# Tuning a nanobody against a CheY-like protein from Thermonema

Target, a CheY-like chemotaxis protein: MSSFPLYCLIDDDEISNLISATIIQKVTNAQVVTFTRASEALEYLQHTERLPDAIFLDINMPEMNGWEFLEALETLPDAIKDMLQIYMLSSSIDIEDQRKAETYKRVKGYIAKPLSPDKMMTTVASS

Starting nanobody (VHH): QVQLQESGGGLVQAGGSLRLSCAASGRTSGIRNAGWFRQAPGTEREFVAAIKVGSGSTYYADSVKGRFTISIDKAKNTVYLQMNSLKPEDTAVYYCAAQVLGKNGALQLYWGQGTQVTVSS

The site spans a target helix running from E14 to K26, the strand from Q31 to F35, and a second helix bearing E40, Y44 and H47. The nanobody meets it with its CDR loops and part of its framework. Numbering is sequential along each chain, with no antibody scheme applied.

All structures and binding outcomes here are computed predictions, with no measurements behind them. Every change is on the binder, and each step is compared with the baseline, the best design so far.

## A106I/L109S

In CDR3, A106 rests on target V33 and F35, and L109 on target A21. The variant should bind about as avidly as the starting design, which remains the baseline. I106 keeps only the V33 contact, and S109 just grazes target A21 and Q25. These losses may be offset by a new hydrogen bond from binder E44 to the backbone of target D118.

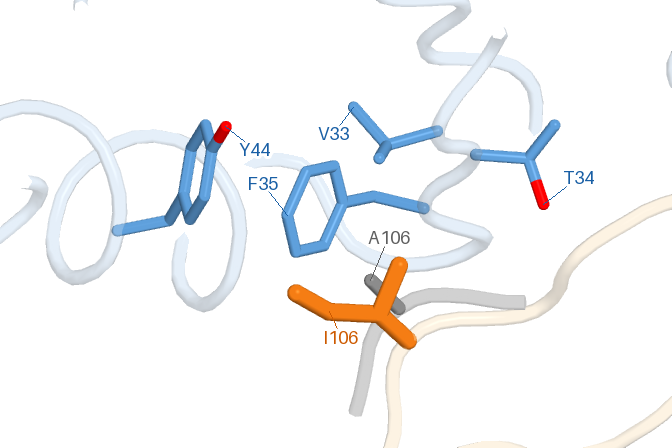
A106I beside target V33, T34, F35 and Y44, with the old side chain gray, the new one orange and target residues blue. Only one of the repeated predictions is pictured each time, with dashes for its possible hydrogen bonds; some don't hold up in repeat predictions, and the text doesn't count them.

## N33H

N33 in CDR1 packs against target E14 and hydrogen-bonds to it. The change is predicted to be affinity-neutral and is not kept. Histidine retains the packing without the hydrogen bond, while binder K52 gains a salt bridge to E14, so one polar contact may substitute for another.

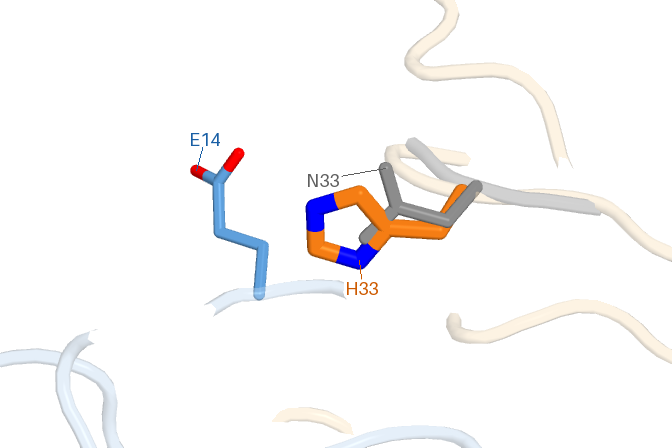
N33H beside target E14.

## G105P/L109T

G105 in CDR3 only brushes target T34, F35 and E40, while L109 lies on target A21. The variant is predicted to perform worse than the baseline. No reliable binding pose emerges. Proline could restrict the loop and threonine offers less nonpolar surface, but their effects cannot be separated.

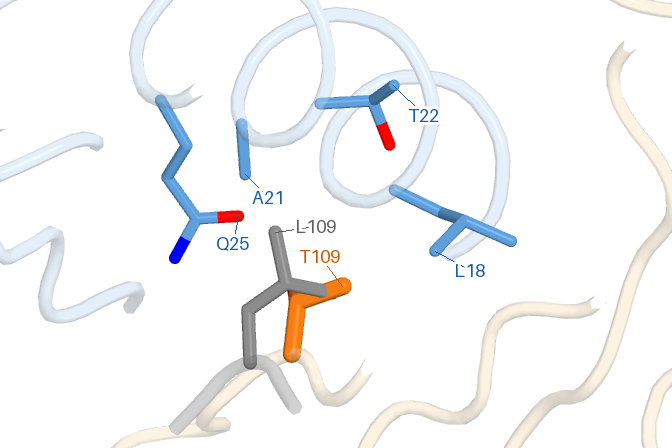
L109T beside target L18, A21, T22 and Q25.

## L109N

This step changes only the leucine that contacts target A21. With L109N, the modelled binder appears to hold the target less tightly. Again there is no dependable pose. A polar amide probably suits this patch less well than leucine, although serine was tolerated alongside A106I.

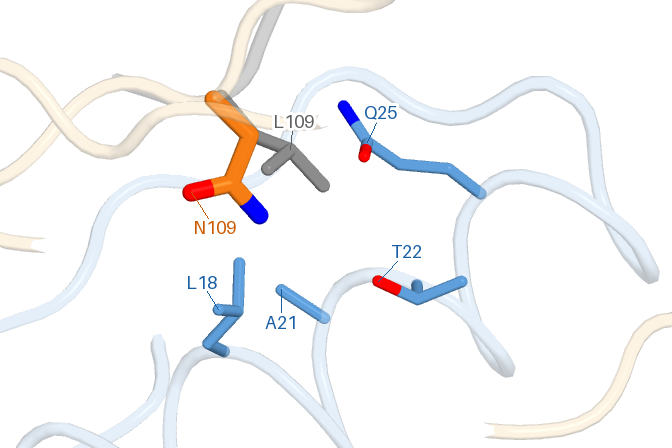
L109N beside target L18, A21, T22 and Q25.

## L107S

L107 in CDR3 makes a backbone-to-backbone hydrogen bond with target T34. Predicted affinity improves, and L107S becomes the baseline. Serine keeps the same bond, which needs no particular side chain. The contacts do not explain the gain.

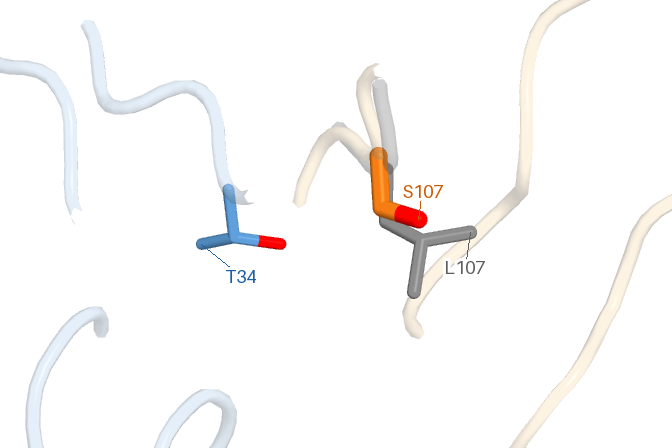
L107S beside target T34.

## S107Y/Q108E

S107 holds the backbone bond to target T34, and Q108 skims target Q31, V32 and V33. This binder should bind far more avidly than the baseline, and both changes carry forward.

Y107 keeps the backbone bond, packs on target E14, T34 and T36, and hydrogen-bonds to E14. Binder K52 gains a salt bridge to E14, and binder Q99 switches its hydrogen bond from T34 to the E14 backbone. E108 has no lasting contact. The network around E14 is a plausible cause, but neither change is tested alone.

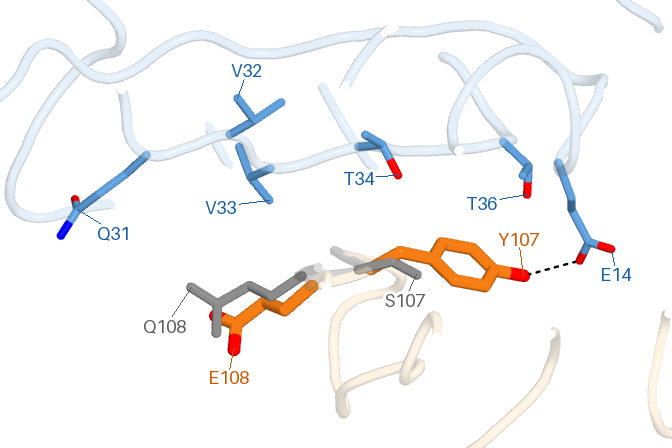
S107Y/Q108E beside target E14, Q31, V32, V33, T34 and T36.

## N33F/N104D

N33 packs on and hydrogen-bonds to target E14, while N104 in CDR3 lightly touches target F35 and E40. The pair is predicted to reduce affinity sharply and is dropped.

F33 packs on target E14 and L18 without the hydrogen bond, and D104 makes only glancing contacts. The pose shifts, pulling binder A50 and K52 off target I15 and binder F37 off L18. The bulky ring may displace the helix, or the new negative charge may sit poorly near target E40.

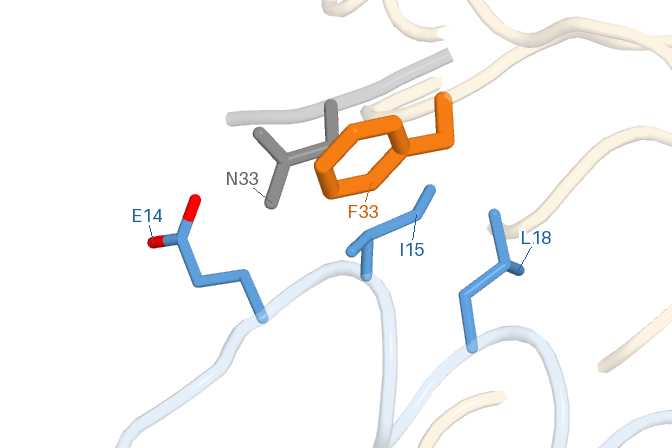
N33F beside target E14, I15 and L18.

## Y107F/L109M

Y107 contacts target E14, T34 and T36, and L109 sits on target A21. The variant is expected to perform worse, so the baseline stands. M109 adds contact with target L18. F107 keeps T34 and T36 but loses E14, and the salt bridge from binder K52 goes too. The tyrosine hydroxyl may support that network, though methionine could share the blame.

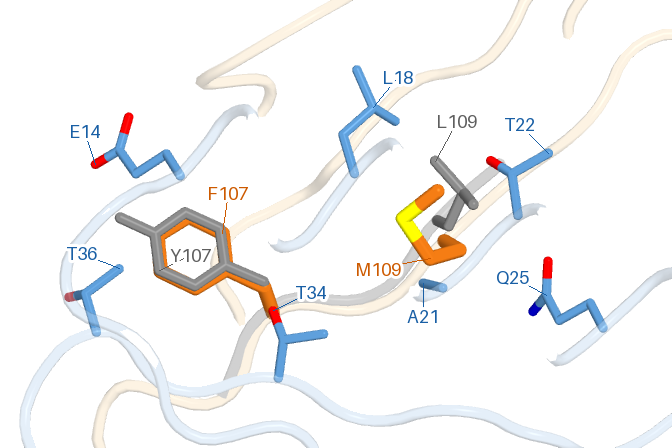
Y107F/L109M beside target E14, L18, A21, T22, Q25, T34 and T36.

## A50Q/K52L/Y107D/L109I

In CDR2, A50 and K52 pack on target I15, and K52 also pairs with target E14. Y107 spans target E14, T34 and T36, and L109 touches target A21. With these changes, the binder is predicted to bind much less tightly, and they are discarded.

No trustworthy pose is found. Removing a positive charge and adding a negative one near E14 could be costly, as could crowding I15 with glutamine.

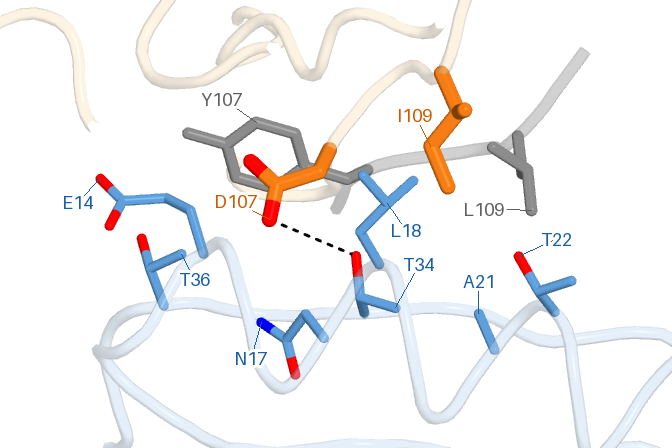
Y107D/L109I beside target E14, N17, L18, A21, T22, T34 and T36.

## A34V/N104Y

Binder A34 in CDR1 has no persistent target contact, and N104 barely reaches target F35 and E40. Computed affinity rises, making this pair the baseline.

Y104 lies against target E43, Y44 and H47, and binder A106 also picks up Y44, while binder Y107 loses some packing. The ring probably helps by covering the second helix. V34 stays off the target, but an indirect contribution is possible.

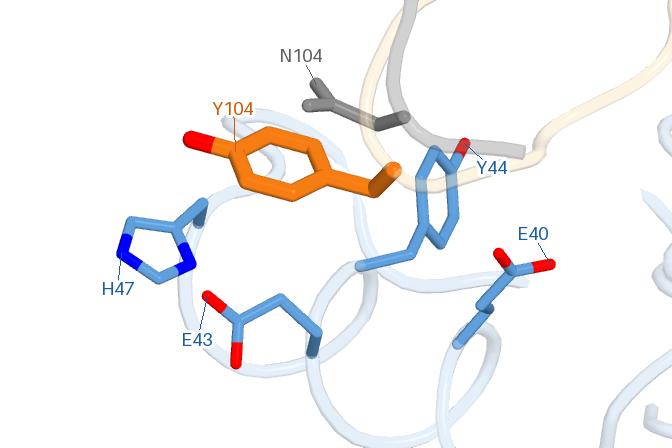
N104Y beside target E40, E43, Y44 and H47.

## S57R/Y107A

S57 in CDR2 makes no steady contact, while Y107 hydrogen-bonds to target E14 and both packs and bonds with target T34. This binder should bind far less avidly, so the baseline is unchanged.

A107 retains only the backbone bond, and R57 finds no partner. Losing the tyrosine's contacts is a likely cost in this background, though the arginine is not tested separately.

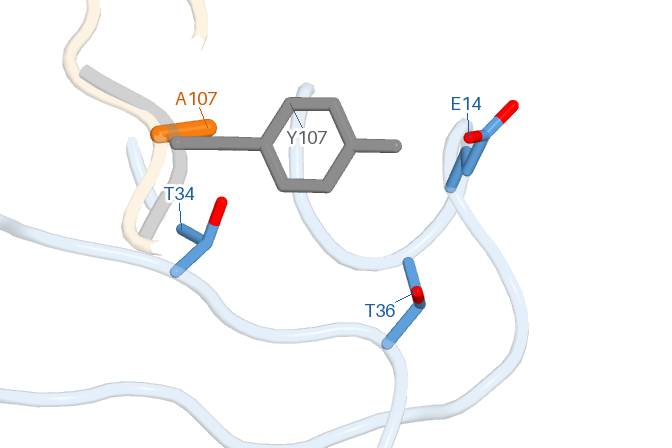
Y107A beside target E14, T34 and T36.

## K52I/Y59R/Q99L/Y107S

K52 pairs with target E14 and packs on E14 and I15, and Y59 in CDR2 also touches I15. In CDR3, Q99 contacts target L18 and the E14 backbone, while Y107 links E14 and T34. The set is predicted to enhance affinity and becomes the baseline.

I52 keeps the packing on E14 and I15. R59 still touches I15 and adds a salt bridge to target D13 and a hydrogen bond to target S16. L99 packs on target N17, L18 and T34, and binder N33 now bonds to the E14 backbone. S107 keeps just its backbone bond. These new contacts seem to outweigh the loss of the tyrosine and the K52 salt bridge.

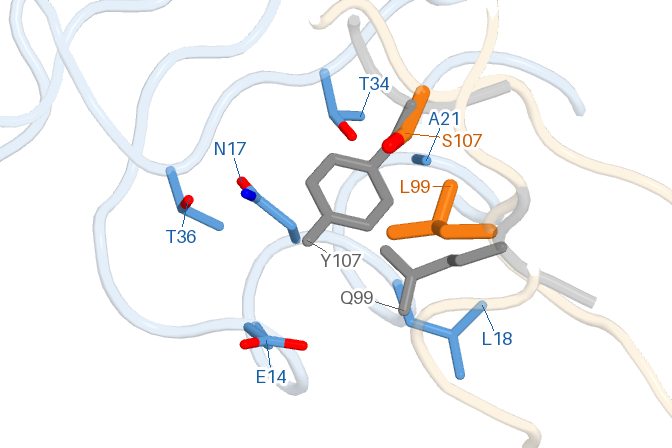
Q99L/Y107S beside target E14, N17, L18, A21, T34 and T36.

## K103G/A106G

K103 in CDR3 grazes target Y44, and A106 packs on target V33, F35 and Y44. The variant is predicted to perform on par with the baseline and is not adopted. G103 has no stable contact, G106 only skims the strand, and binder R59 loses its bond to target S16. Neither side chain looks essential, although the contacts do not explain why these losses cost so little.

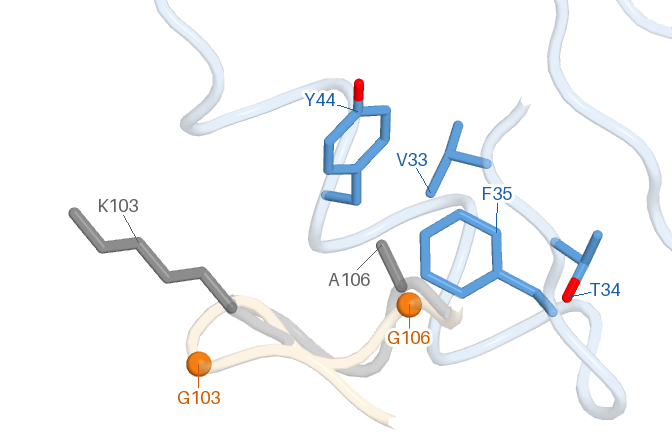
A106G/K103G beside target V33, T34, F35 and Y44.

## L99Q

L99 sits against target N17, L18 and T34. With glutamine restored, the modelled binder appears to bind less tightly, so leucine stays.

Q99 still packs on N17 and L18 and gains hydrogen bonds to T34 and the L18 backbone. However, binder N33 loses its hold on target E14 and L18. This single reversal supports a contribution from leucine, probably because the new hydrogen bonds do not repay the cost of stripping water from an amide.

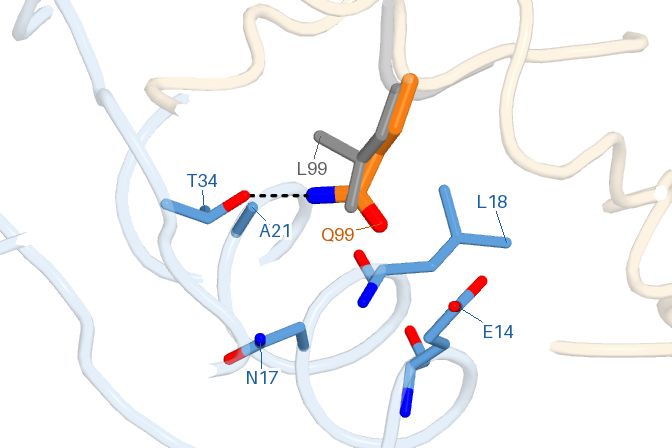
L99Q beside target E14, N17, L18, A21 and T34.

## Y104V/L109A

Y104 covers target Y44 and H47, and L109 now packs on target A21, T22 and Q25. Computed affinity falls steeply, and the baseline holds. V104 reaches only target E43, A109 barely meets Q25, and binder L99 and A106 lose packing on the strand. Shrinking both side chains likely loosens CDR3 from both helices, with each one's share unknown.

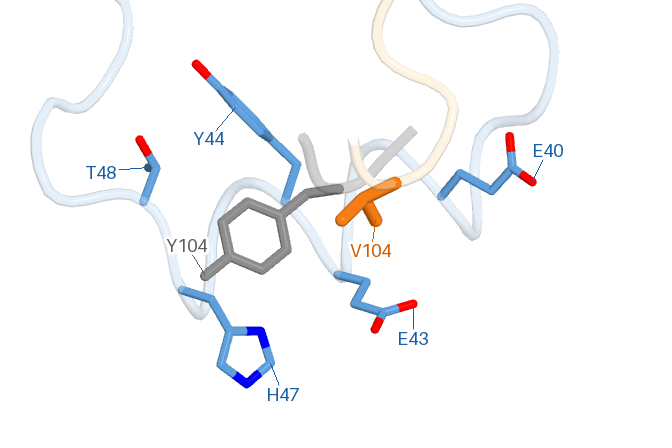
Y104V beside target E40, E43, Y44, H47 and T48.

## S107A

S107 contacts the target through its backbone bond to T34. The alanine variant should bind about as avidly as the baseline, which keeps its serine. The bond survives, and binder E108 gains contact with target V33. The serine hydroxyl therefore seems dispensable here.

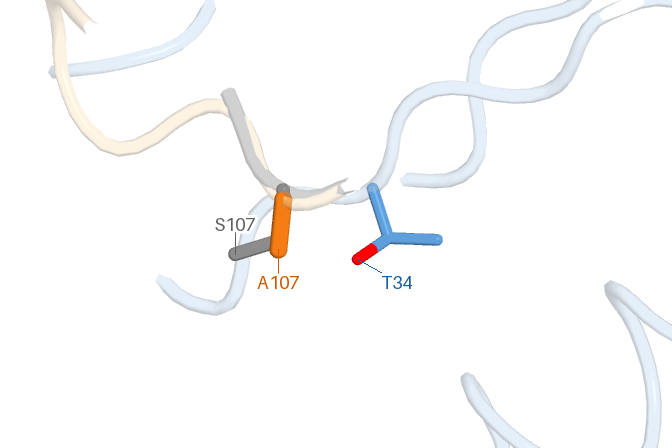
S107A beside target T34.

## R32N/N33M/I52N/R59L

R32 in CDR1 brushes target E14 and T36, and N33 holds target L18 and the E14 backbone. I52 packs on target E14 and I15, while R59 engages target D13, I15 and S16. The set is predicted to reduce affinity and is not kept.

M33 packs on E14 and I15 without a hydrogen bond, N32 and N52 only graze E14, and L59 keeps I15 alone. Lost polar contacts and thinner packing at position 52 could both contribute.

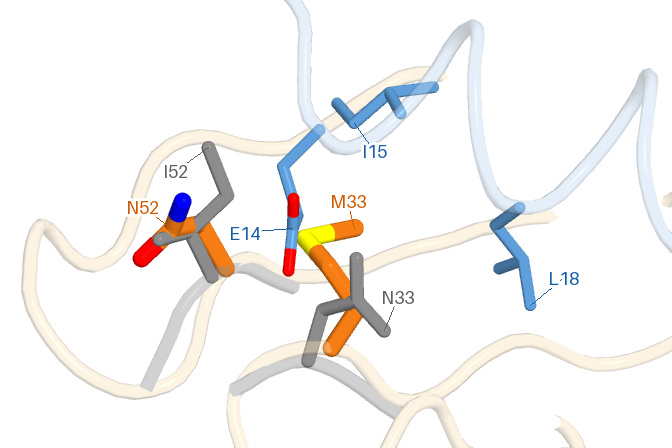
N33M/I52N beside target E14, I15 and L18.

## The resulting design

The best design carries A34V/K52I/Y59R/Q99L/N104Y/L107S/Q108E. It has a confidently modelled interface and is predicted to bind far better than the start.

Final sequence: QVQLQESGGGLVQAGGSLRLSCAASGRTSGIRNVGWFRQAPGTEREFVAAIIVGSGSTRYADSVKGRFTISIDKAKNTVYLQMNSLKPEDTAVYYCAALVLGKYGASELYWGQGTQVTVSS

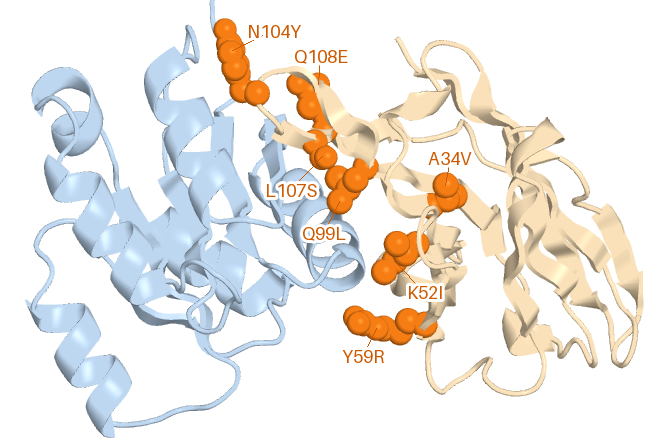
The final complex, with the target pale blue, the binder pale orange and side chains that differ from the start as orange spheres.

## What this target wants from a binder

The predictions favor nonpolar cover along the first helix. Binder A50 and I52 cover target I15, L99 meets target L18, and L109 lies on target A21, T22 and Q25. Framework residues F37, F47 and W111 extend that cover across target L18, I19 and T22. The leucines at 99 and 109 have the clearest support, since each beats an amide in a single change.

At the acidic end of that helix, the models favor polar partners: binder R59 for target D13 and S16, and binder N33 for the target E14 backbone. On the second helix, they favor an aromatic ring at binder position 104 against target Y44 and H47. These preferences rest mainly on combined changes.

Binder position 107 keeps a backbone bond to target T34 in every confident pose, but its preferred side chain depends on context. Tyrosine looks valuable alongside K52 and Q99, whereas serine or alanine suffices with I52, R59 and L99.

The predictions argue against amides at binder positions 99 and 109 and against shrinking 104 and 109 together. More tentatively, they disfavor aspartate at 104 or 107, near the target's acidic residues.